The target was single-stranded DNA-binding protein from Hyphomicrobiales.

Target sequence: MKSVNRFTIHGNVGSVAPFDKSTRVNIATNRNWRDEQGHVKEATDWVQVTVLEEKQAAWVAENAKPGDVVLVEGRISNNSFKRNGETVYTTDLIASTFNVFPKP

Starting antibody Fv, numbered sequentially along each chain: VH: QVQLVQSGAEVKKPGSSVKVSCKASGGSFSNYDISWVRQAPGQGLEYLGYILPSEDLTRYNQKFKGRVTITADKSTSTAYMELSSLRSEDTAVYYCARDGLDDGKLTALAYWGQGTMVTVSS VL: DVVMTQSPLSLPVTLGQPASISCRSSQSLEYPGHDQELYWFQQRPGQSPRRLIYKVSNRDSGVPDRFSGSGSGTDFTLKISRVEAEDVGVYYCMQSLMFPKTFGQGTKLEIK

Predicted complex (target, then binder):
């Protein structure tokens, strides 16, 4: 049976970090719910997405602007590295498709 | 030995364009970034952008977007930088530089050309 | 853009004495899965820049062992253990973690 490892993020660009060979994008996603008293509550979840493919990364760095609507799909990968003798663990959302819908 | 040889000095009028060449020899060309860096007289170094010839991928410093074009000809192992709408503040020495490699990992700006003086005078 | 700030900008040194040049980045150069992309270049009078140190502390081939690089995060240092007359020139740090690559202002080393 083929494994499934997939995320989908639809939200607004907060910031774009243009690394030399990749791009990281922080995306705002909003949640609404009602509390026990029926009042509407809101929260924003910030999610970082990583673009590793060099051409796609360069395109995203140039074309994704704060406020733009984006739809991103990809895979989730846990990684680790050493810093000053300590192991640092990360969870990375690696984009496979990155669609930008510029604000008018 | 990797060597980068640039075209000769140029004197240009404001509003014109200049195209500087950078010919690589003694090593691989296509799989390394070829970057362009400039230095105004008595000033520091300023990065313009790069081309990765194998991917036909260019990136430009936004400060120069719209005025700089970087290209490469893989058959002659030559990169080019063209700067348009020249102004007096574009007077500088323009360098090309190629990335290097250490134990399979890329290293930035390992090899430098001799520089090309571009003078923009009214 | 990542701003690279060098100190001092002018460095008069007596022959045979040590020299130290500081470089500070406006943001950390440590990032998961990346080497610290901090570089040092020497530009002798009338010459092209020459890379001395790559990725914080690695000396390029042909660079004398009196040159050393160190640091992490936002603070980096180039040291010359015993300054020689041929060391006269301008020294630049550069970061290559973020696009575009950015250089420090340069440190002019002179013999006094």
């Amino acid at each position: 049976m083929k494994s499934v490892n997939r995320f989908t993020i639809h939200g607004n660009v907060g910031s774009v970090a243009p690394f030399d060979k990749s791009t990281r994008v922080n995306i705002a996603t909003n949640r609404n719910w009602r509390d026990e008293q029926g009042h509407v509550k809101e929260a924003t979840d910030w999610v970082q997405v990583t673009v590793l493919e060099e051409k796609q990364a360069a395109w995203v760095a140039e074309n994704a602007k704060p406020g733009d609507v984006v739809l991103v799909e990809g895979r989730i990968s846990n990684n680790s590295f050493k810093r000053n003798g300590e192991t640092v663990y990360t969870t990375d959302l690696i984009a496979s498709t990155f669609n930008v819908f510029p604000k008018p | 030995q990797v060597q980068l040889v640039q075209s000769g000095a140029e004197v240009k009028k404001p509003g014109s364009s200049v195209k500087v060449s950078c010919k690589a020899s003694g090593g691989s060309f296509s799989n390394y970034d070829i970057s362009w860096v400039r230095q105004a007289p008595g000033q520091g170094l300023e990065y313009l952008g790069y081309i990765l010839p194998s991917e036909d991928l260019t990136r430009y410093n936004q400060k120069f977007k719209g005025r700089v074009t970087i290209t490469a000809d893989k058959s002659t192992s030559t990169a080019y930088m063209e700067l348009s709408s020249l102004r007096s503040e574009d007077t500088a020495v323009y360098y090309c530089a190629r990335d290097g490699l250490d134990d399979g990992k890329l290293t930035a700006l390992a090899y430098w050309g001799q520089g090309t003086m571009v003078t923009v005078s009214s | 853009d990542v701003v690279m700030t060098q100190s001092p900008l002018s460095l008069p040194v007596t022959l045979g004495q040590p020299a130290s040049i500081s470089c500070r980045s406006s943001q950390s150069l440590e990032y998961p899965g990346h080497d610290q992309e901090l570089y040092w270049f020497q530009q002798r009078p009338g010459q092209s820049p020459r890379r001395l140190i790559y990725k914080v502390s690695n000396r390029d081939s042909g660079v004398p062992d009196r040159f050393s690089g160190s640091g992490s995060g936002t603070d980096f240092t180039l040291k010359i253990s015993r300054v020689e007359a041929e060391d006269v020139g301008v020294y630049y740090c550069m970061q290559s973690l973020m696009f575009p690559k950015t250089f420090g202002q340069g440190t002019k080393l002179e013999i006094k």

All structures and binding effects described here were predicted by computation, and none was measured.

Candidate 1 made the replacement heavy D56S in CDR-H2 of the starting design, the initial parent. The aspartate only grazed target K55. Following the replacement, the complex showed impaired predicted binding. The serine made no lasting contact with the target, so a weak attraction to the lysine may have been lost.

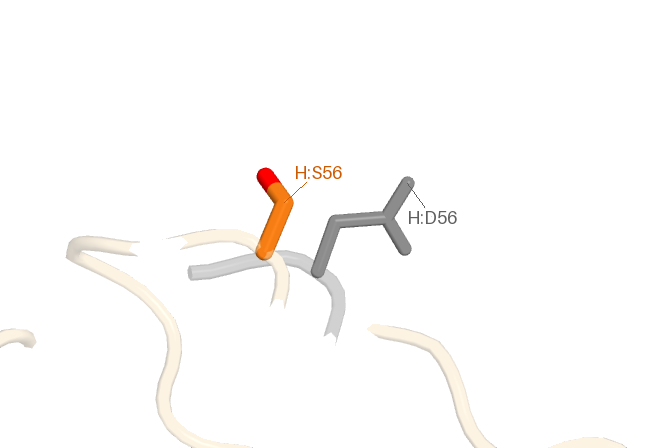
Heavy D56S, with the old side chain gray and the new one orange; target residues, blue in close-ups, are too distant to appear here. These views use one predicted model apiece and draw its polar contacts as dashes; some don't hold up in repeat predictions, and the text doesn't count them.

Candidate 2 carried heavy D56N, exchanging the same aspartate near target K55 for its amide. The prediction marked it as affinity-reducing. The asparagine found no steady partner, although light H34 now rested against target F19. Since asparagine keeps roughly the shape of aspartate, both replacements suggested that the negative charge mattered here.

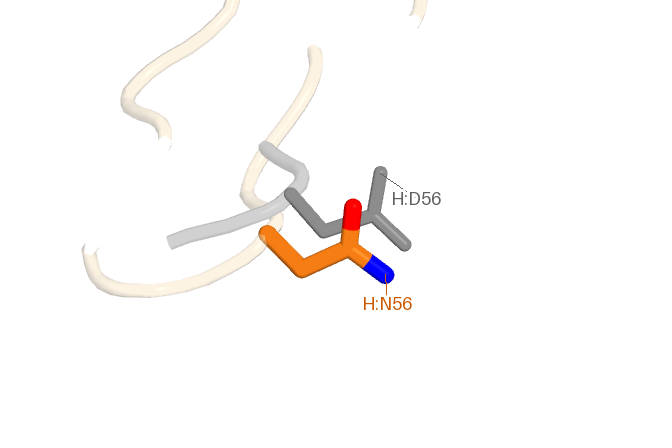
Heavy D56N, with no target residue near enough to draw.

Candidate 3 introduced heavy Y50I in CDR-H2, where the tyrosine lightly brushed target D20 and K21. For this variant, the predicted strength of binding shrank sharply. No reliable bound arrangement emerged. The tyrosine's faint contacts did not explain so large a loss, though its ring may have supported the neighboring loops.

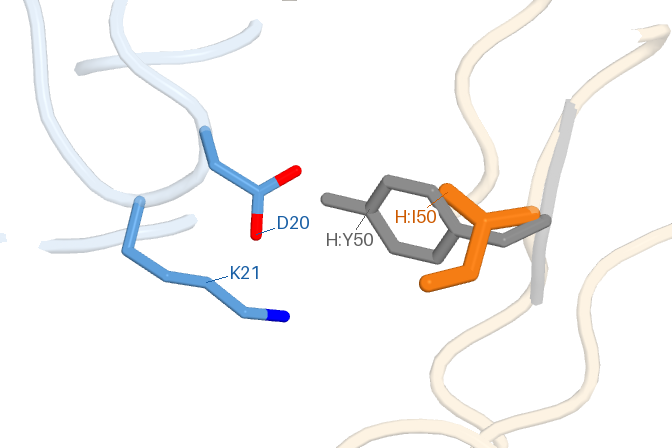
Heavy Y50I laid onto the parent's pose, beside target D20 and K21.

Candidate 4 combined heavy L57Y in CDR-H2 with light P32E in CDR-L1. The leucine lay against target E54 and K55, and the proline against target F81 and T90. Computationally, this binder bound very unfavorably compared with the parent, and its position on the target was uncertain. A bulky ring might have crowded the target helix, or a flexible, charged glutamate might have suited target F81 poorly, but neither replacement was tried alone.

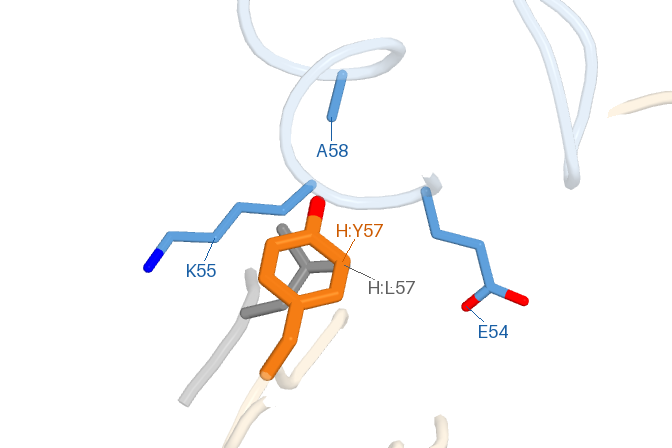
Heavy L57Y with target E54, K55 and A58.

Candidate 5 paired light Y31N in CDR-L1 with light S96T in CDR-L3. The tyrosine packed against target F19 and R24 and hydrogen-bonded to the latter, while the serine just reached target D20. In silico, the pair was expected to lower affinity greatly. The complex could not be modelled with confidence. Losing the aromatic ring was a plausible cause, although the branched threonine could also have contributed.

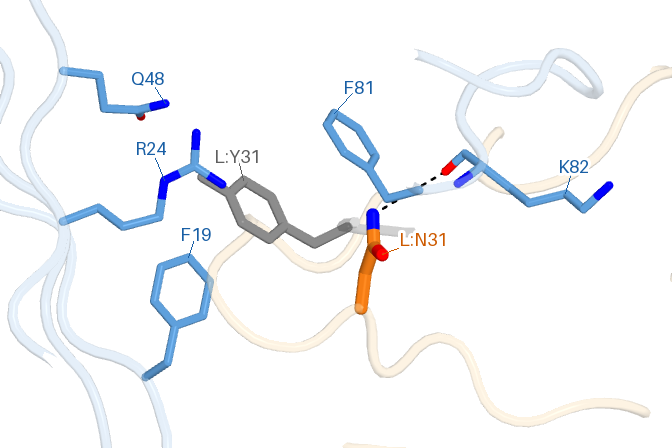
Light Y31N among target F19, R24, Q48, F81 and K82.

Candidate 6 carried light F99I in CDR-L3, at a position whose backbone hydrogen-bonded to that of target P18. With this replacement, predicted binding weakened. The isoleucine kept the bond and added packing against the proline. In CDR-L1, light Y31 lost its hydrogen bond to target R24 and the backbone of light P32 gained one, while light H34 picked up contacts with target F19 and S22. The phenylalanine may therefore have helped position the light-chain loops.

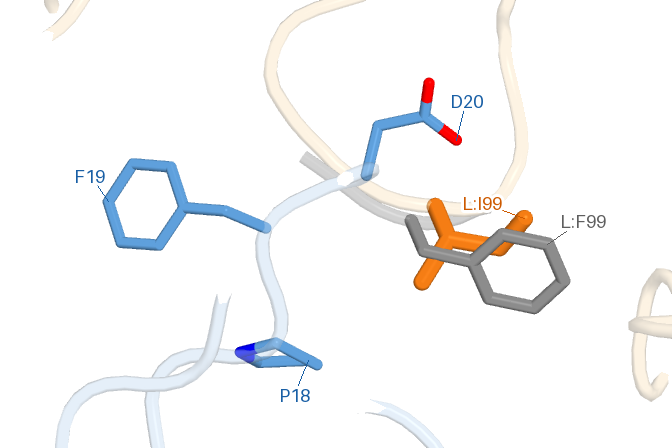
Light F99I beside target P18, F19 and D20.

Candidate 7 joined light Y31L with light L97H in CDR-L3. Both old residues lay against target F19; the tyrosine also engaged target R24, and the leucine shared a backbone hydrogen bond with target D20. Following the two replacements, the modelled complex showed impaired binding. The histidine preserved the contacts at its position, whereas light L31 kept target F19 but lost R24. That loss was the likelier cause, though the two effects were not separated.

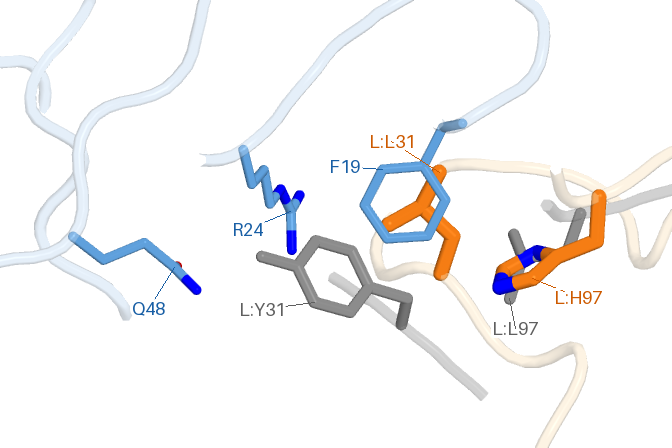
Light Y31L and light L97H with target F19, R24 and Q48.

Candidate 8 made heavy Y50T, replacing the tyrosine at the edge of target D20 and K21 with a small polar residue. The computed verdict was strongly affinity-reducing. No dependable pose was found. With threonine and isoleucine faring alike, the position seemed to need the large ring more than a hydroxyl or hydrophobicity alone.

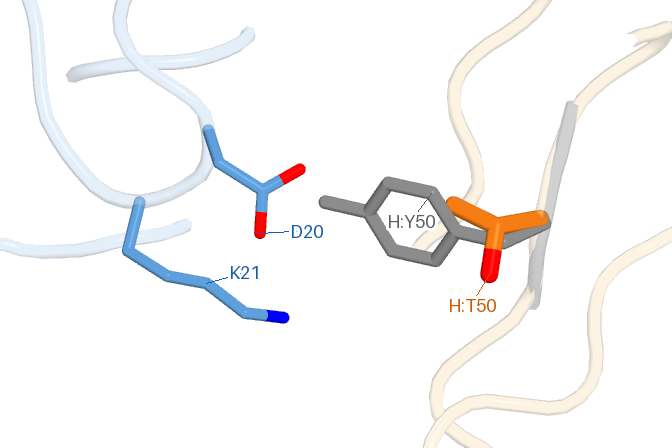
Heavy Y50T superposed on the parent's pose, near target D20 and K21.

Candidate 9 introduced light S96Y at the serine that skimmed target D20. For this variant, the expected strength of binding fell steeply. The binder could not be placed with any certainty, perhaps because a tyrosine had no room so near the backbone pairing between CDR-L3 and the target.

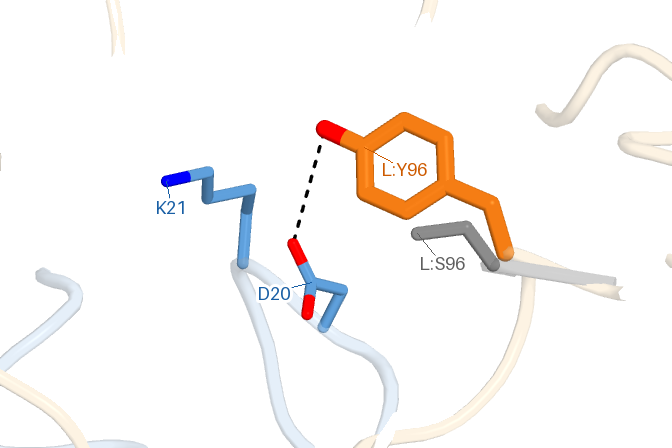
Light S96Y with target D20 and K21.

Candidate 10 reversed a charge in CDR-H1 with heavy D33R. The aspartate formed a salt bridge with target K21 but sat close to the like charge of target D20. Computationally, the variant bound favorably compared with the parent, and it became the new parent. The arginine formed salt bridges with target D20 and E54 and hydrogen-bonded to the D20 backbone. Turning repulsion into attraction apparently outweighed giving up the bridge to the lysine.

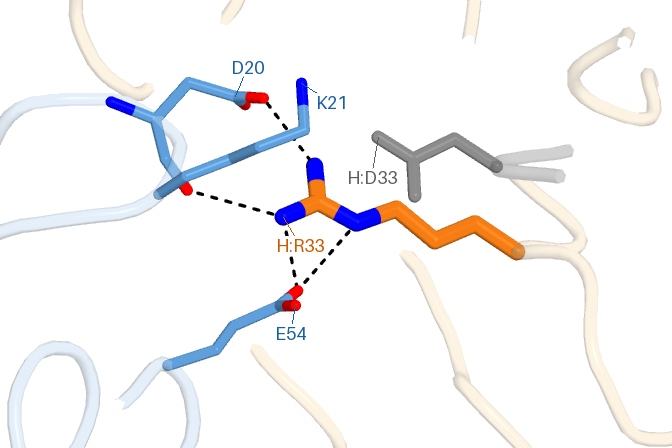
Heavy D33R among target D20, K21 and E54.

Candidate 11 added light F99L, replacing the phenylalanine whose backbone paired with target P18. In silico, this was expected to lower affinity substantially. The leucine lost that hydrogen bond and only brushed target P18, F19 and D20. Light M98 came away from target A17 and P18, and heavy R59 lost its bond to the target D20 backbone, although light P32 gained packing against target T90. As with isoleucine, an aliphatic side chain seemed unable to hold the surrounding interface in place.

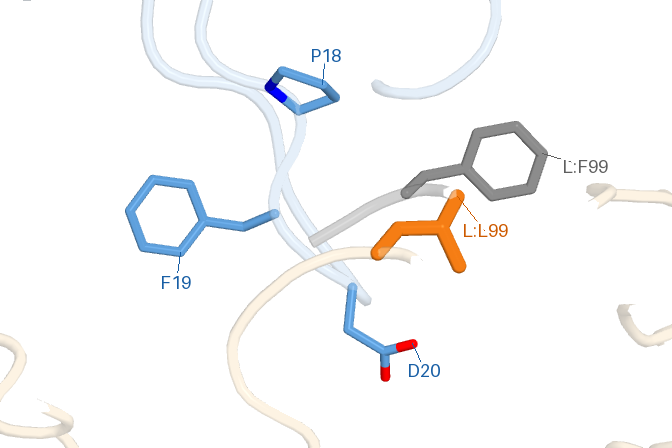
Light F99L next to target P18, F19 and D20.

Candidate 12 combined light L97I and light M98I in CDR-L3. The leucine contacted target F19 and the D20 backbone, while the methionine stretched across target A17, P18 and F19. With both replacements, modelled binding weakened greatly. Light I97 retained its predecessor's contacts, but light I98 reached only target F19; elsewhere, light E30 gained packing against target R83. A shorter, branched residue probably could not cover the methionine's patch, though either replacement might have contributed.

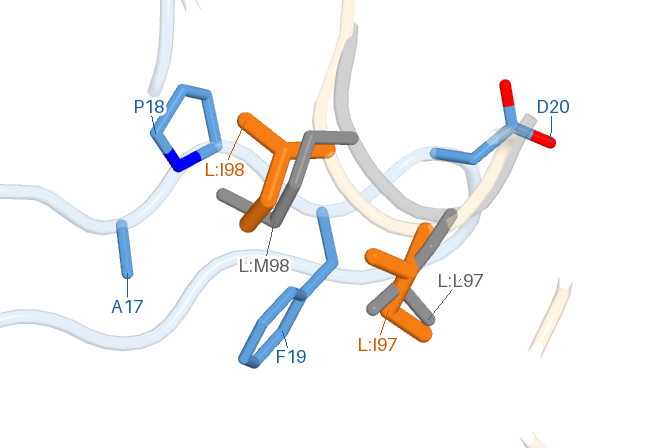
Light L97I and light M98I along target A17, P18, F19 and D20.

Candidate 13 carried heavy R33L, replacing the arginine that bridged target D20 and E54. Following this change, the complex showed severely impaired predicted binding. No trustworthy pose remained. Leucine offers neither charge nor side-chain hydrogen bonds, which presumably made it a poor neighbor for the two carboxylates.

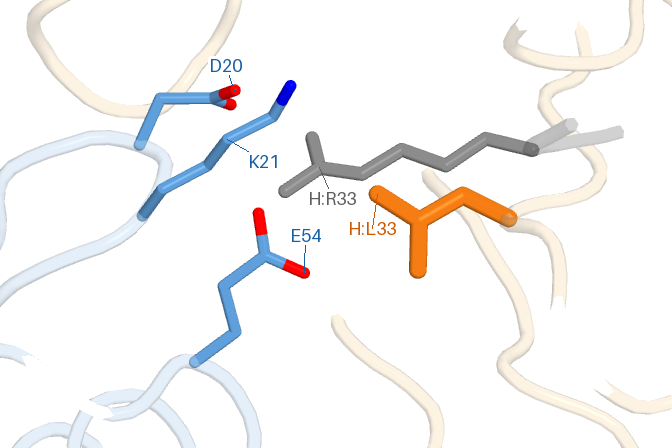
Heavy R33L with target D20, K21 and E54.

Candidate 14 made heavy R59K in CDR-H2. The arginine hydrogen-bonded to the backbone of target F19 and D20 and leaned on target A58. The replacement was annotated as affinity-reducing in the prediction. The lysine made only glancing contact with target F19 and A58. Positive charge alone appeared insufficient, probably because arginine's broad guanidinium group can reach adjacent backbone carbonyls more readily than a single amine can.

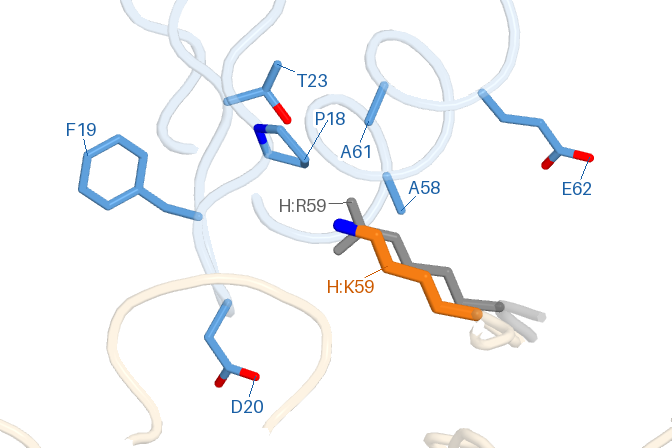
Heavy R59K with nearby target residues, including F19, D20, A58 and E62.

Candidate 15 introduced heavy R33Y at the arginine paired with target D20 and E54. For this variant, the computed strength of binding shrank markedly. The tyrosine lay against target K21 and hydrogen-bonded to target E54, but the salt bridges were gone. New contacts from heavy Y50 to the target D20 backbone, light Y31 to target Q48 and light H34 to target F19 did not compensate, again suggesting a need for positive charge here.

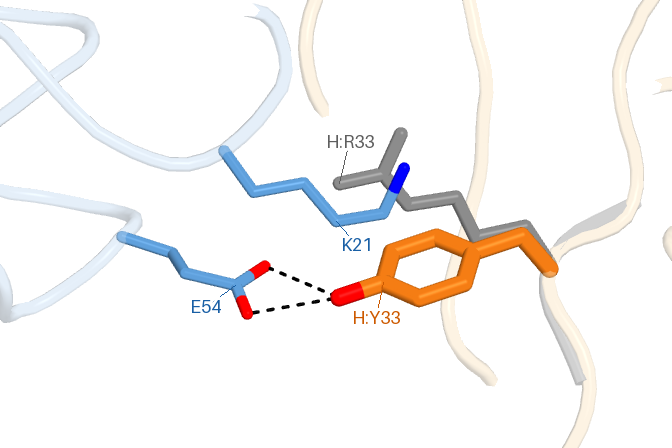
Heavy R33Y near target K21 and E54, with the parent laid onto the variant's pose.

Candidate 16 paired heavy L106D in CDR-H3 with light H34L in CDR-L1. The leucine scarcely reached target K21, and in this parent the histidine had no stable target contact. With the pair, predicted binding improved, and both replacements joined heavy D33R in the new parent. Heavy D106 packed against target K21 and formed a salt bridge with it, light L34 settled against target F19, and light Y31 gained a hydrogen bond to target Q48. An acidic partner for the lysine and more hydrophobic cover for the phenylalanine were both plausible gains, but their shares were unknown.

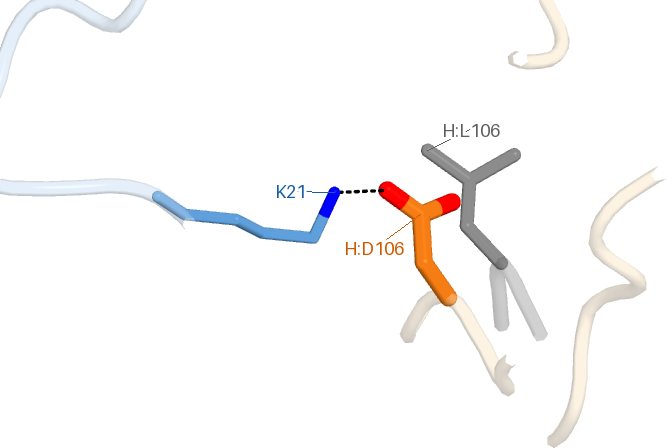
Heavy L106D beside target K21.

Candidate 17 restored the starting residue with heavy R33D. In this parent, the arginine bridged target D20 and E54 while lying against the like-charged target K21. The reversion was expected, in silico, to lower affinity by a wide margin. The aspartate formed a salt bridge with target K21 but faced both target acids, and heavy Y50 gained a hydrogen bond to target E54. The two acids seemed to matter more than the lysine in setting the preferred charge.

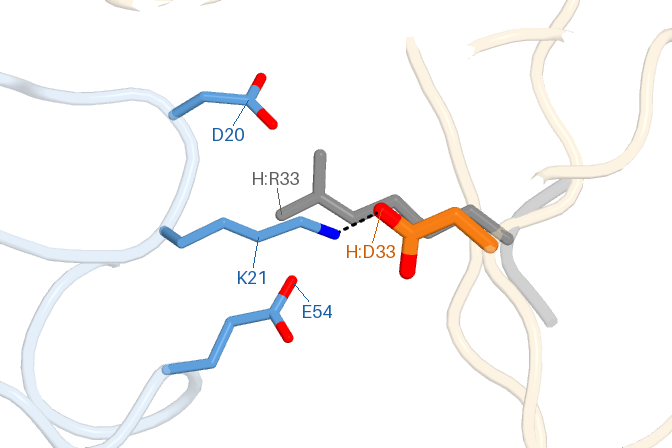
Heavy R33D among target D20, K21 and E54.

Candidate 18 combined heavy L52R and heavy R59T in CDR-H2. The leucine grazed target E54, and the arginine held the backbone of target F19 and D20 and touched target A58. With these replacements, predicted binding held about steady, and the parent was retained. Heavy R52 packed against target E54 and formed a salt bridge with it, albeit near the positive target K21. Heavy T59 lost the backbone bonds and merely skimmed target A58. A gain at one position may have offset a loss at the other.

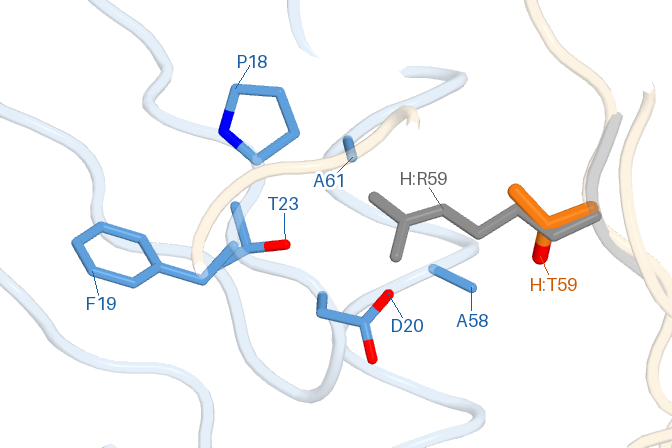
Heavy R59T with nearby target residues, including F19, D20 and A58.

The best design overall was candidate 16, carrying heavy D33R, heavy L106D and light H34L. It was predicted to bind far better than the starting design, with a confidently modelled interface.

Final sequence: VH: QVQLVQSGAEVKKPGSSVKVSCKASGGSFSNYRISWVRQAPGQGLEYLGYILPSEDLTRYNQKFKGRVTITADKSTSTAYMELSSLRSEDTAVYYCARDGLDDGKDTALAYWGQGTMVTVSS VL: DVVMTQSPLSLPVTLGQPASISCRSSQSLEYPGLDQELYWFQQRPGQSPRRLIYKVSNRDSGVPDRFSGSGSGTDFTLKISRVEAEDVGVYYCMQSLMFPKTFGQGTKLEIK

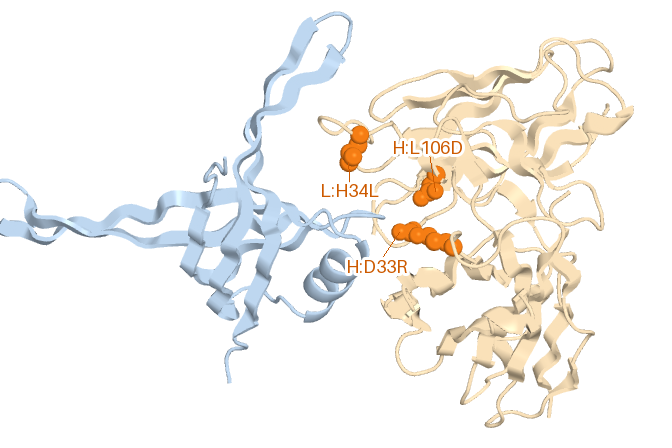
The whole final complex, with the target pale blue, the binder pale orange and the side chains that differ from the start as orange spheres.

The predictions favored a binder that gripped the target from A17 to K21 and matched the charges around that stretch. Arginine suited heavy 33, between target D20 and E54, where aspartate, leucine and tyrosine all did worse. Light K101 also paired with target D20, and light E30 with target R83. An acid at heavy 106 for target K21 and a leucine at light 34 for target F19 were favored as a pair.

Around target F19, the preferred side chains were hydrophobic or aromatic: light Y31, which also hydrogen-bonded to target R24 and Q48, light L97 and the long light M98. The target backbone was held by the main chain of light L97 and F99 and by arginine at heavy 59. At the edges, heavy L57 lay against target E54 and K55, and light P32 against target F81.

The predictions argued against replacing the rings at heavy 50 and light 99 with smaller side chains, neutralizing heavy D56, putting a bulky residue at light 96, or substituting lysine for heavy R59. Several of those side chains hardly met the target, so sparse contact was no sign that a position could be changed freely.